Substitutions in a nanobody directed against a DUF4911 domain-containing protein

The target is a DUF4911 domain-containing protein from a Phycisphaerae bacterium, and the chain used may represent one domain of it. The site spans a helical surface and neighbouring strands.

Target sequence: MKTLRFDIHLRRMEVLPRILLLIARLGGTVQAVRAADGRVDLTIETPDEVAHRFGPQIGRIVEVTEVHPLDVAAEAPAGDA

Starting nanobody (VHH) sequence: QVQLVESGGGSVQAGGSLRLSCAASGSISSIALTGWYRQAPGKQRELVAAILSDGPTYYADFVKGRFTISRDNAKNTVYLQMNSLKPEDTAVYYCKALVRGRGRIITYEFYWGQGTQVTVSS

Co-folded model of the target and the binder:
């Protein structure tokens, strides 16, 4: 299992639910989302085998304008609120 | 403030059926996405099924053909019909919903229910 974090820019916030269903279809689990004003900070957990697919697949959604991987190396231990 | 309340869990014999409900209440503009997850003791939480408010669905391979997810947008409720239950379906079932806030700026937040126990006896 691997943790990925993305900064995603959207033309319309209503696209976010579509992104989250895509995550599920690819085998990922959404751990956290913070989203407002066309910006999404998304953290997912994924099997290692499919981790490389998430960024490109999210970017293929027409109303997604930018997808930037973020560094998760300094994350606090699991279980924090 | 949003709360998700699961109901419909319980004990059933193998081959039986249960219908889970996830009802959302509070200050809600809309529910955009609902997923059902399950967690058996000693196992990782896993996605069972999900549904968008406009209809598209997802089912995990292990439950296709036995479970059906559906929604009633007027009641802010999502259902999971579970048929042909097996002992390996025994778990705590959680709903997780992406809720659109009521403010002028469009925002989304996830909420979890507290879970409902499903126990399938052989």
């Amino acid at each position: 299992m691997k943790t990925l974090r993305f900064d995603i820019h959207l033309r319309r916030m209503e696209v976010l639910p579509r992104i989250l269903l895509l995550i599920a279809r690819l085998g990922g689990t959404v751990q956290a989302v913070r989203a407002a004003d066309g910006r999404v900070d998304l953290t997912i957990e994924t099997p290692d085998e499919v981790a490389h697919r998430f960024g490109p697949q999210i970017g293929r959604i027409v109303e997604v304008t930018e997808v930037h991987p973020l560094d998760v190396a300094a994350e606090a231990p699991a279980g924090d609120a | 403030q949003v709360q998700l309340v699961e109901s419909g869990g319980g004990s059933v014999q193998a081959g039986g059926s249960l219908r889970l409900s996830c009802a959302a209440s509070g200050s809600i503009s809309s529910i955009a996405l609902t997923g059902w997850y399950r967690q058996a003791p000693g196992k990782q939480r896993e996605l069972v099924a999900a549904i968008l408010s406009d209809g598209p669905t997802y089912y995990a391979d292990f439950v296709k053909g036995r479970f059906t997810i559906s929604r009633d947008n007027a009641k802010n409720t999502v259902y999971l019909q579970m048929n042909s239950l097996k002992p390996e379906d025994t778990a705590v079932y959680y709903c997780k919903a992406l809720v659109r806030g009521r403010g002028r700026i469009i925002t989304y937040e996830f909420y979890w229910g507290q879970g409902t126990q499903v126990t399938v006896s052989s």

The helical part of the site includes target Met13, Leu16, Pro17, Leu20 and Leu21, interspersed with charged Glu14, Arg18 and Arg25, while the strand part includes target Thr29 to Val33. All structures and changes in binding described here are computational predictions rather than experimental observations. Each variant is made from the running best, initially the starting nanobody, and compared with it. Residues belong to the binder unless marked as the target's.

1. Thr107→Met alters a CDR3 residue that grazes target Ala35 and Ala36. The substitution is predicted to destabilize the complex and is dropped. The variant cannot be placed reliably on the target, and the marginal contacts of threonine do not explain the loss.

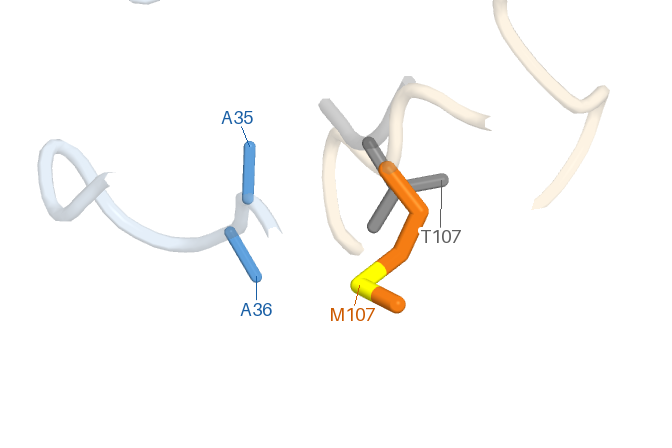
Thr107→Met overlaid on the earlier pose, with the old side chain in gray, the new one in orange, and target Ala35 and Ala36 in blue. In every panel, a dashed line is a polar contact in that particular model; only those that persist from model to model count as bonds in the text.

2. Tyr108→Arg replaces a CDR3 ring lying against target Met13, Glu14, Leu16 and Pro17. It is expected to reduce affinity sharply, and tyrosine stays. No dependable binding geometry emerges, plausibly because a flexible, charged side chain is poorly suited to this largely nonpolar patch.

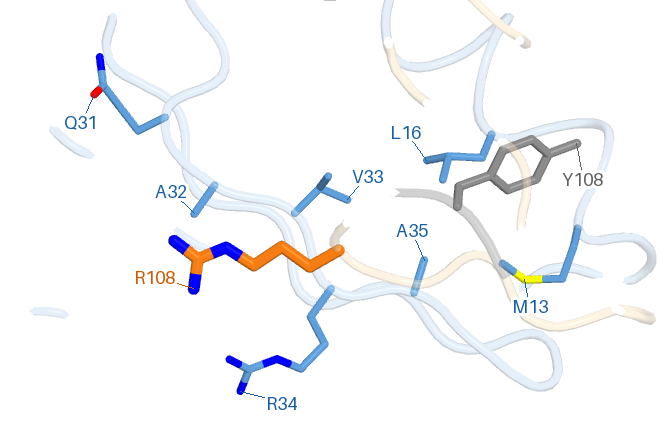
Tyr108→Arg overlaid on the earlier pose, with target Met13, Leu16 and Gln31 to Ala35.

3. Ala32→Glu + Phe110→Tyr changes a CDR1 contact with target Pro17 and a CDR3 contact with target Leu20, Val30 and Val33. The pair is predicted to stabilize the complex and becomes the running best. The binder shifts, leaving Glu32 only brushing target Pro17 and Tyr110 against target Val30. Leu33 and Tyr58 now reach target Leu21, and Ile105 meets target Arg34, although other contacts lapse, including the backbone hydrogen bond from Thr57 to target Arg25. The benefit may come from this repacking and cannot be assigned to either substitution.

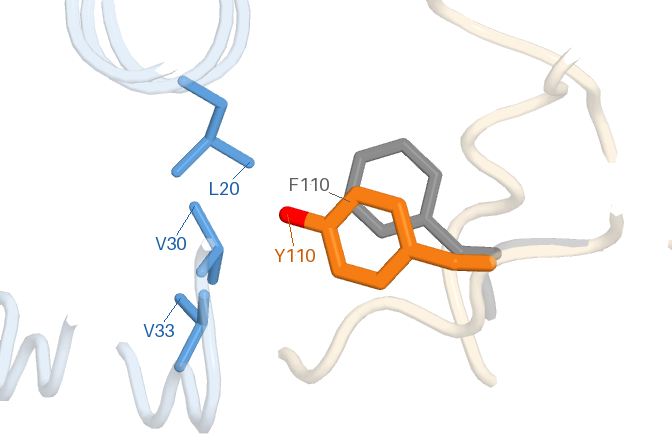
Phe110→Tyr with target Leu20, Val30 and Val33, the old binder overlaid on the new pose.

4. Leu33→Phe + Leu52→Ile + Pro56→Asp spans CDR1 and CDR2. Leu33 touches target Leu21, Leu52 touches target Pro17, and Pro56 has no consistent partner. The combination is expected to enhance affinity and is carried forward. In a shifted pose, Phe33 covers target Leu20 and Leu21, Ile52 meets target Pro17, Arg18 and Leu21, and both Asp56 and Asp54 form salt bridges with target Arg18. Leu98 gains target Leu16 and Val33, while Ile106 loses a backbone hydrogen bond with target Ala35. Fuller coverage of the helix probably outweighs the losses, though the individual contributions are unresolved.

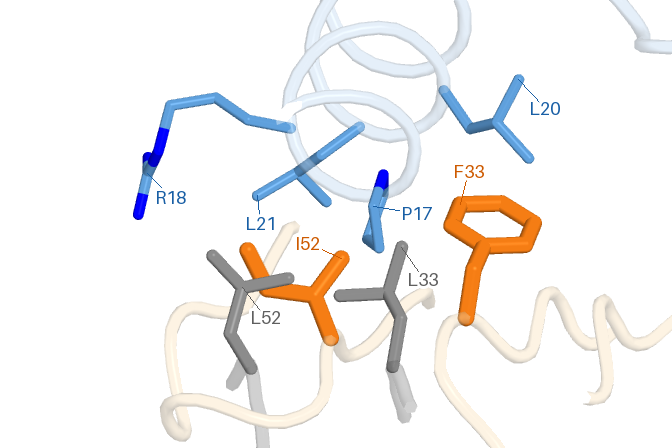
Leu33→Phe and Leu52→Ile with target Pro17, Arg18, Leu20 and Leu21.

5. Leu98→Ser changes a CDR3 side chain nestled among target Leu16, Leu20 and Val33. The variant is predicted to destabilize the complex and is set aside. Serine scarcely reaches target Leu20, and as the binder moves, Tyr108 loses target Met13 and Tyr110 loses target Val33. New contacts with target Ala24 and Ala35 apparently cannot replace the hydrophobic filling between helix and strand.

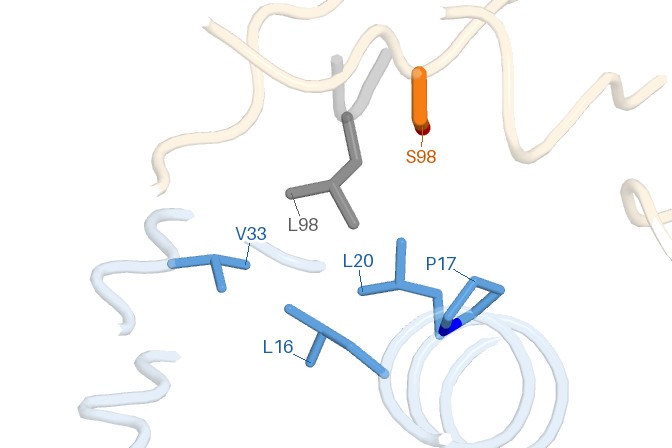
Leu98→Ser with target Leu16, Pro17, Leu20 and Val33.

6. Ile52→Val shortens the residue resting on target Pro17, Arg18 and Leu21. It is expected to reduce affinity, so isoleucine remains. Valine keeps target Pro17 and Leu21 but not Arg18, suggesting that the extra carbon of isoleucine provides useful reach.

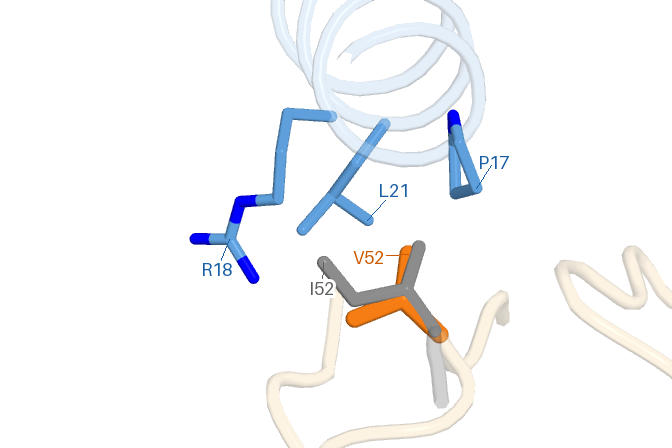
Ile52→Val with target Pro17, Arg18 and Leu21.

7. Tyr108→Ser replaces the ring that now lies on target Met13 and Leu16. The change is predicted to destabilize the complex and is not kept. Serine makes no persistent contact, probably being too short and polar to cover these side chains.

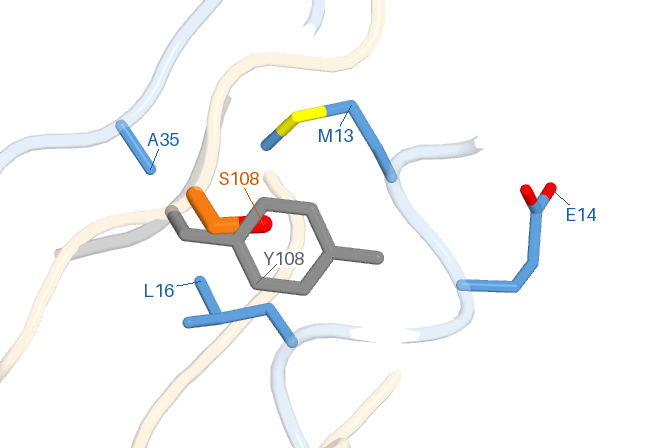
Tyr108→Ser with target Met13, Glu14, Leu16 and Ala35.

8. Ile52→Glu + Tyr108→Arg puts charges where isoleucine meets target Pro17, Arg18 and Leu21 and tyrosine meets target Met13 and Leu16. The pair is expected to reduce affinity greatly and is discarded. The binder's position becomes uncertain. Arg108, already unfavourable in variant 2, could account for this, so the effect of Glu52 is unknown.

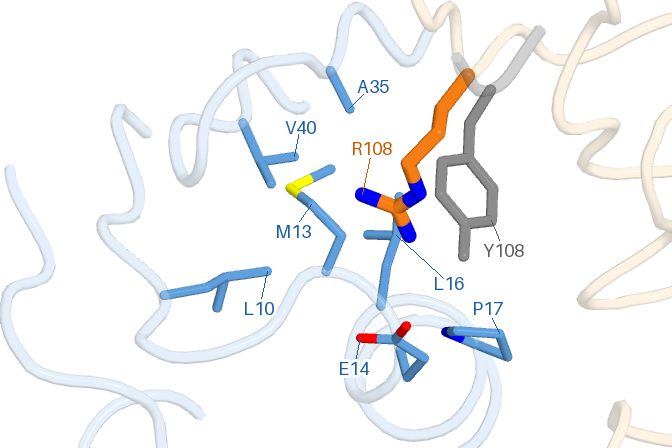
Tyr108→Arg overlaid on the earlier pose, with target residues including Met13, Glu14, Leu16 and Pro17.

9. Tyr108→Asn exchanges the ring on target Met13 and Leu16 for a small amide. It is predicted to destabilize the complex, and the running best stands. The pose moves, and asparagine only skims target Ala32, Val33 and Arg34. Together with serine and arginine, this suggests that the position needs a broad packing surface that polar groups alone do not supply.

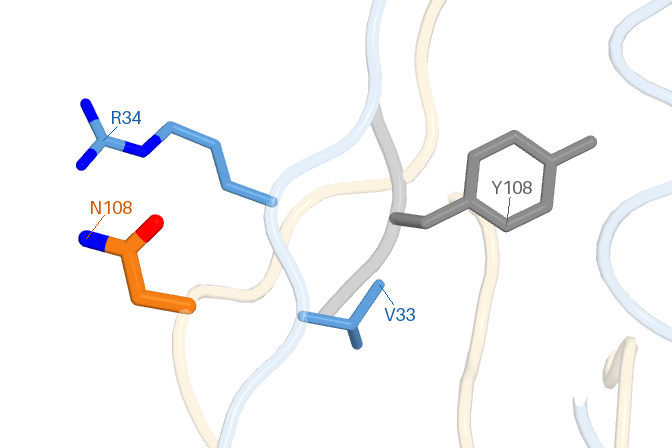
Tyr108→Asn with target Val33 and Arg34, the old binder overlaid on the new pose.

10. Ala50→Ser + Leu98→Phe alters a CDR2 residue in faint contact with target Leu21 and the leucine against target Leu16, Leu20 and Val33. The variant is expected to reduce affinity severely and is dropped. Its contacts cannot be assigned with confidence. Phenylalanine may crowd the space that leucine fills, but Ser50 could also contribute.

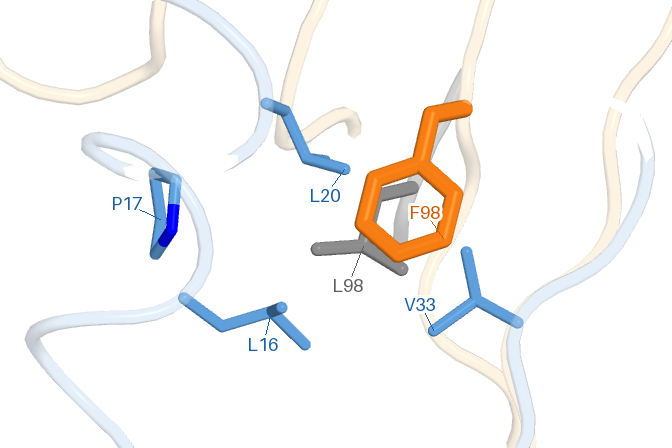
Leu98→Phe with target Leu16, Pro17, Leu20 and Val33.

11. Asp56→Gln neutralizes a salt-bridge partner of target Arg18. Predicted affinity is essentially unchanged, and aspartate is retained. Glutamine lightly touches target Arg18, Leu21 and Arg25. This salt bridge therefore seems dispensable, perhaps because Asp54 also pairs with that arginine.

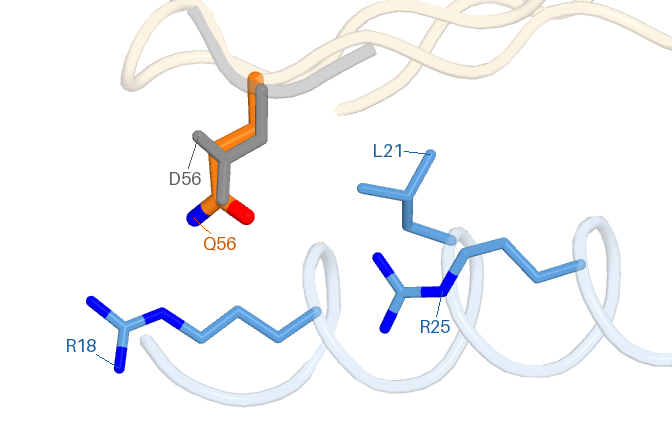
Asp56→Gln with target Arg18, Leu21 and Arg25.

12. Asp56→Pro + Tyr110→Phe restores two starting residues. Asp56 pairs with target Arg18, while Tyr110 lies along target Val30, Gln31 and Val33 and hydrogen-bonds to the backbone of target Val30. The reversion is predicted to destabilize the complex and is not adopted. Proline grazes target Leu21 and Arg25, and phenylalanine contacts target Leu20, Val30 and Val33, with Lys96 taking over the hydrogen bond. Phe33 loses target Leu21, and Leu98 loses target Val33. Since the charge at position 56 appears dispensable, the missing hydroxyl or the rigidity of proline is the likelier cause.

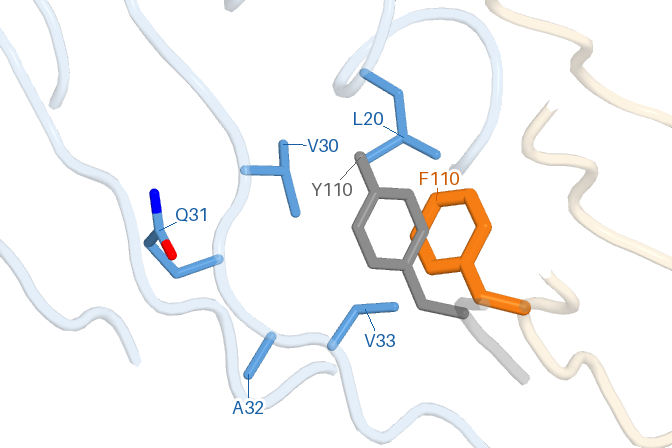
Tyr110→Phe with target Leu20 and Val30 to Val33.

13. Tyr58→Lys replaces a CDR2 ring resting on target Arg25. It is expected to enhance affinity and enters the running best. Lysine lies against the same arginine despite their like charges, so the contacts leave the gain unexplained.

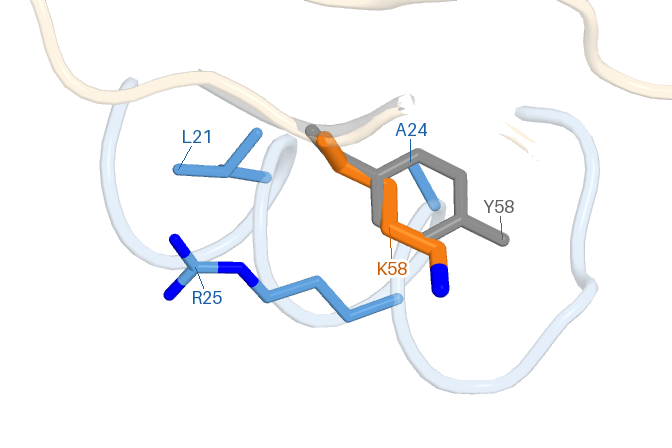
Tyr58→Lys with target Leu21, Ala24 and Arg25.

14. Phe33→Ile + Ala50→Leu + Tyr110→Trp involves all three CDRs. Phe33 covers target Leu20 and Leu21, Ala50 just reaches target Leu21 and Ala24, and Tyr110 contacts target Leu20, Val30, Gln31 and Val33 while making its hydrogen bond. The variant is predicted to destabilize the complex strongly and is discarded. No reliable pose is found. Crowding by Leu50 or Trp110 and loss of the Phe33 ring are all plausible causes.

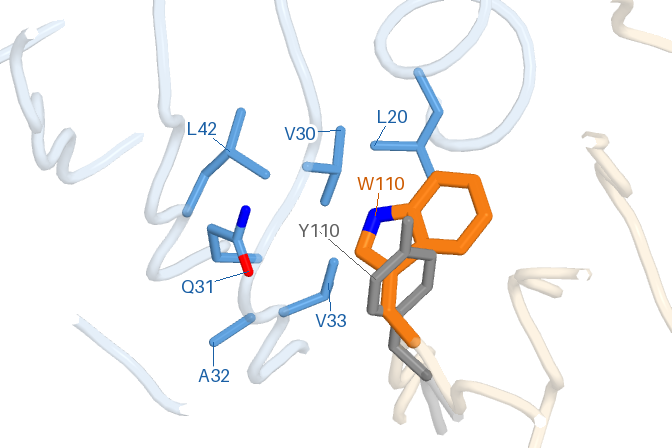
Tyr110→Trp overlaid on the earlier pose, with target Leu20, Val30 to Val33 and Leu42.

15. Ser53→Gly alters a CDR2 residue with no lasting target contact. It is expected to reduce affinity markedly, and serine stays. Glycine likewise has no partner, so contacts offer no explanation, although added flexibility might unsettle the loop carrying Ile52 and Asp54.

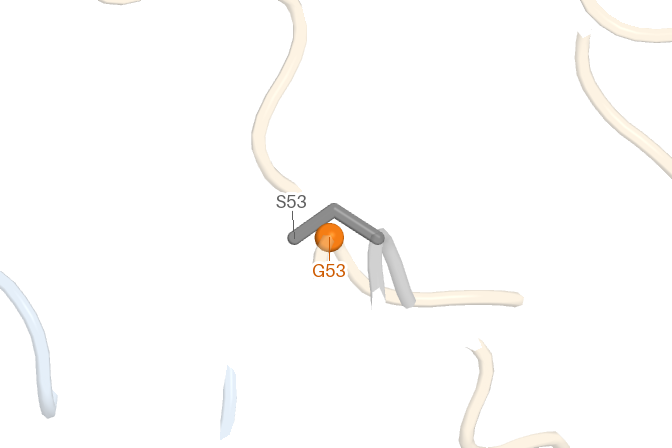
Ser53→Gly, with no target residue near enough to draw.

16. Gly101→Leu alters a CDR3 residue with no lasting target contact. It is predicted to stabilize the complex and is carried forward. Leucine makes no regular contact either, but Tyr108 gains a hydrogen bond to the backbone of target Met13. The effect may be indirect, with a less flexible loop positioning the tyrosine better.

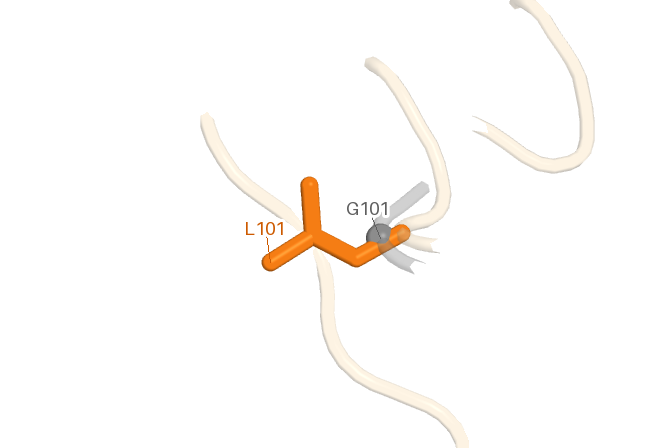
Gly101→Leu, with no target residue near enough to draw.

17. Phe33→Lys + Lys58→Tyr changes the ring on target Leu20 and Leu21 and the lysine beside target Arg25. The pair is expected to reduce affinity sharply and is not kept. The variant has no trustworthy placement. Burying a charge against the leucines is probably costly, but the favourable substitution of variant 13 is also undone.

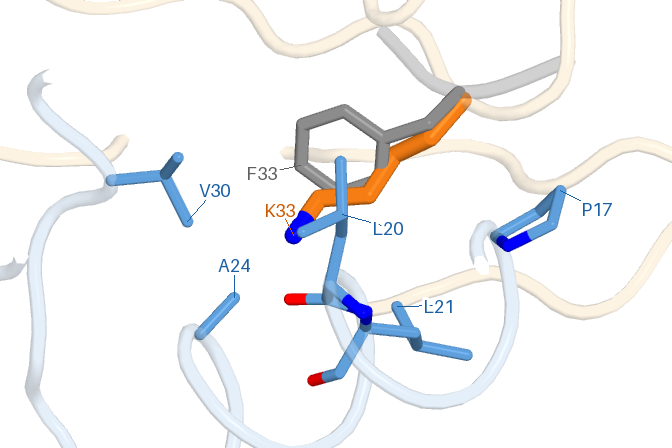
Phe33→Lys overlaid on the earlier pose, with target Pro17, Leu20, Leu21, Ala24 and Val30.

The best design overall is variant 16, which carries Ala32→Glu + Leu33→Phe + Leu52→Ile + Pro56→Asp + Tyr58→Lys + Gly101→Leu + Phe110→Tyr. Its interface is modelled with confidence, and its complex is predicted to be far more stable than the starting one.

Final sequence: QVQLVESGGGSVQAGGSLRLSCAASGSISSIEFTGWYRQAPGKQRELVAAIISDGDTKYADFVKGRFTISRDNAKNTVYLQMNSLKPEDTAVYYCKALVRLRGRIITYEYYWGQGTQVTVSS

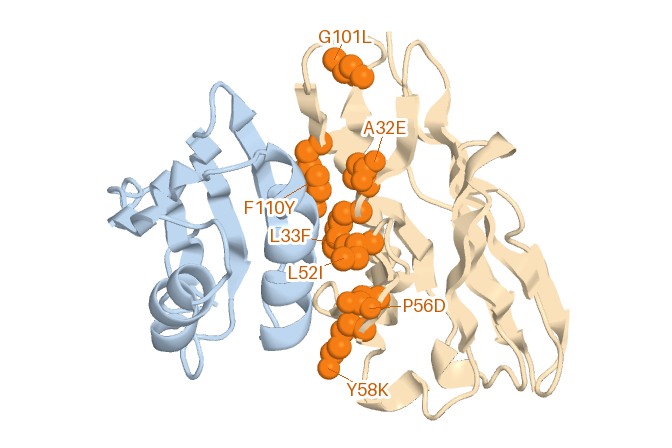
The whole final complex, with the target in pale blue, the binder in pale orange and side chains that differ from the start as orange spheres.

The predictions favour a binder that covers the target's nonpolar helical face with well-fitted hydrophobic side chains. The clearest preferences are for Ile52 on target Pro17, Arg18 and Leu21, Leu98 on target Leu16, Pro17 and Leu20, and aromatic Tyr108 on target Met13 and Leu16. Combined substitutions also support Phe33 over target Leu20 and Leu21, and Tyr110 along the strand, hydrogen-bonded to the backbone of target Val30. Asp54 and Asp56 pair with target Arg18, although glutamine serves about as well at position 56, and lysine is preferred to tyrosine at position 58. The predictions disfavour smaller side chains at positions 52 and 98, small polar residues or arginine at 108, methionine at 107, and glycine at 53 or 101. With less certainty, they also argue against a positive charge at position 33 and added bulk at 50, 98 or 110.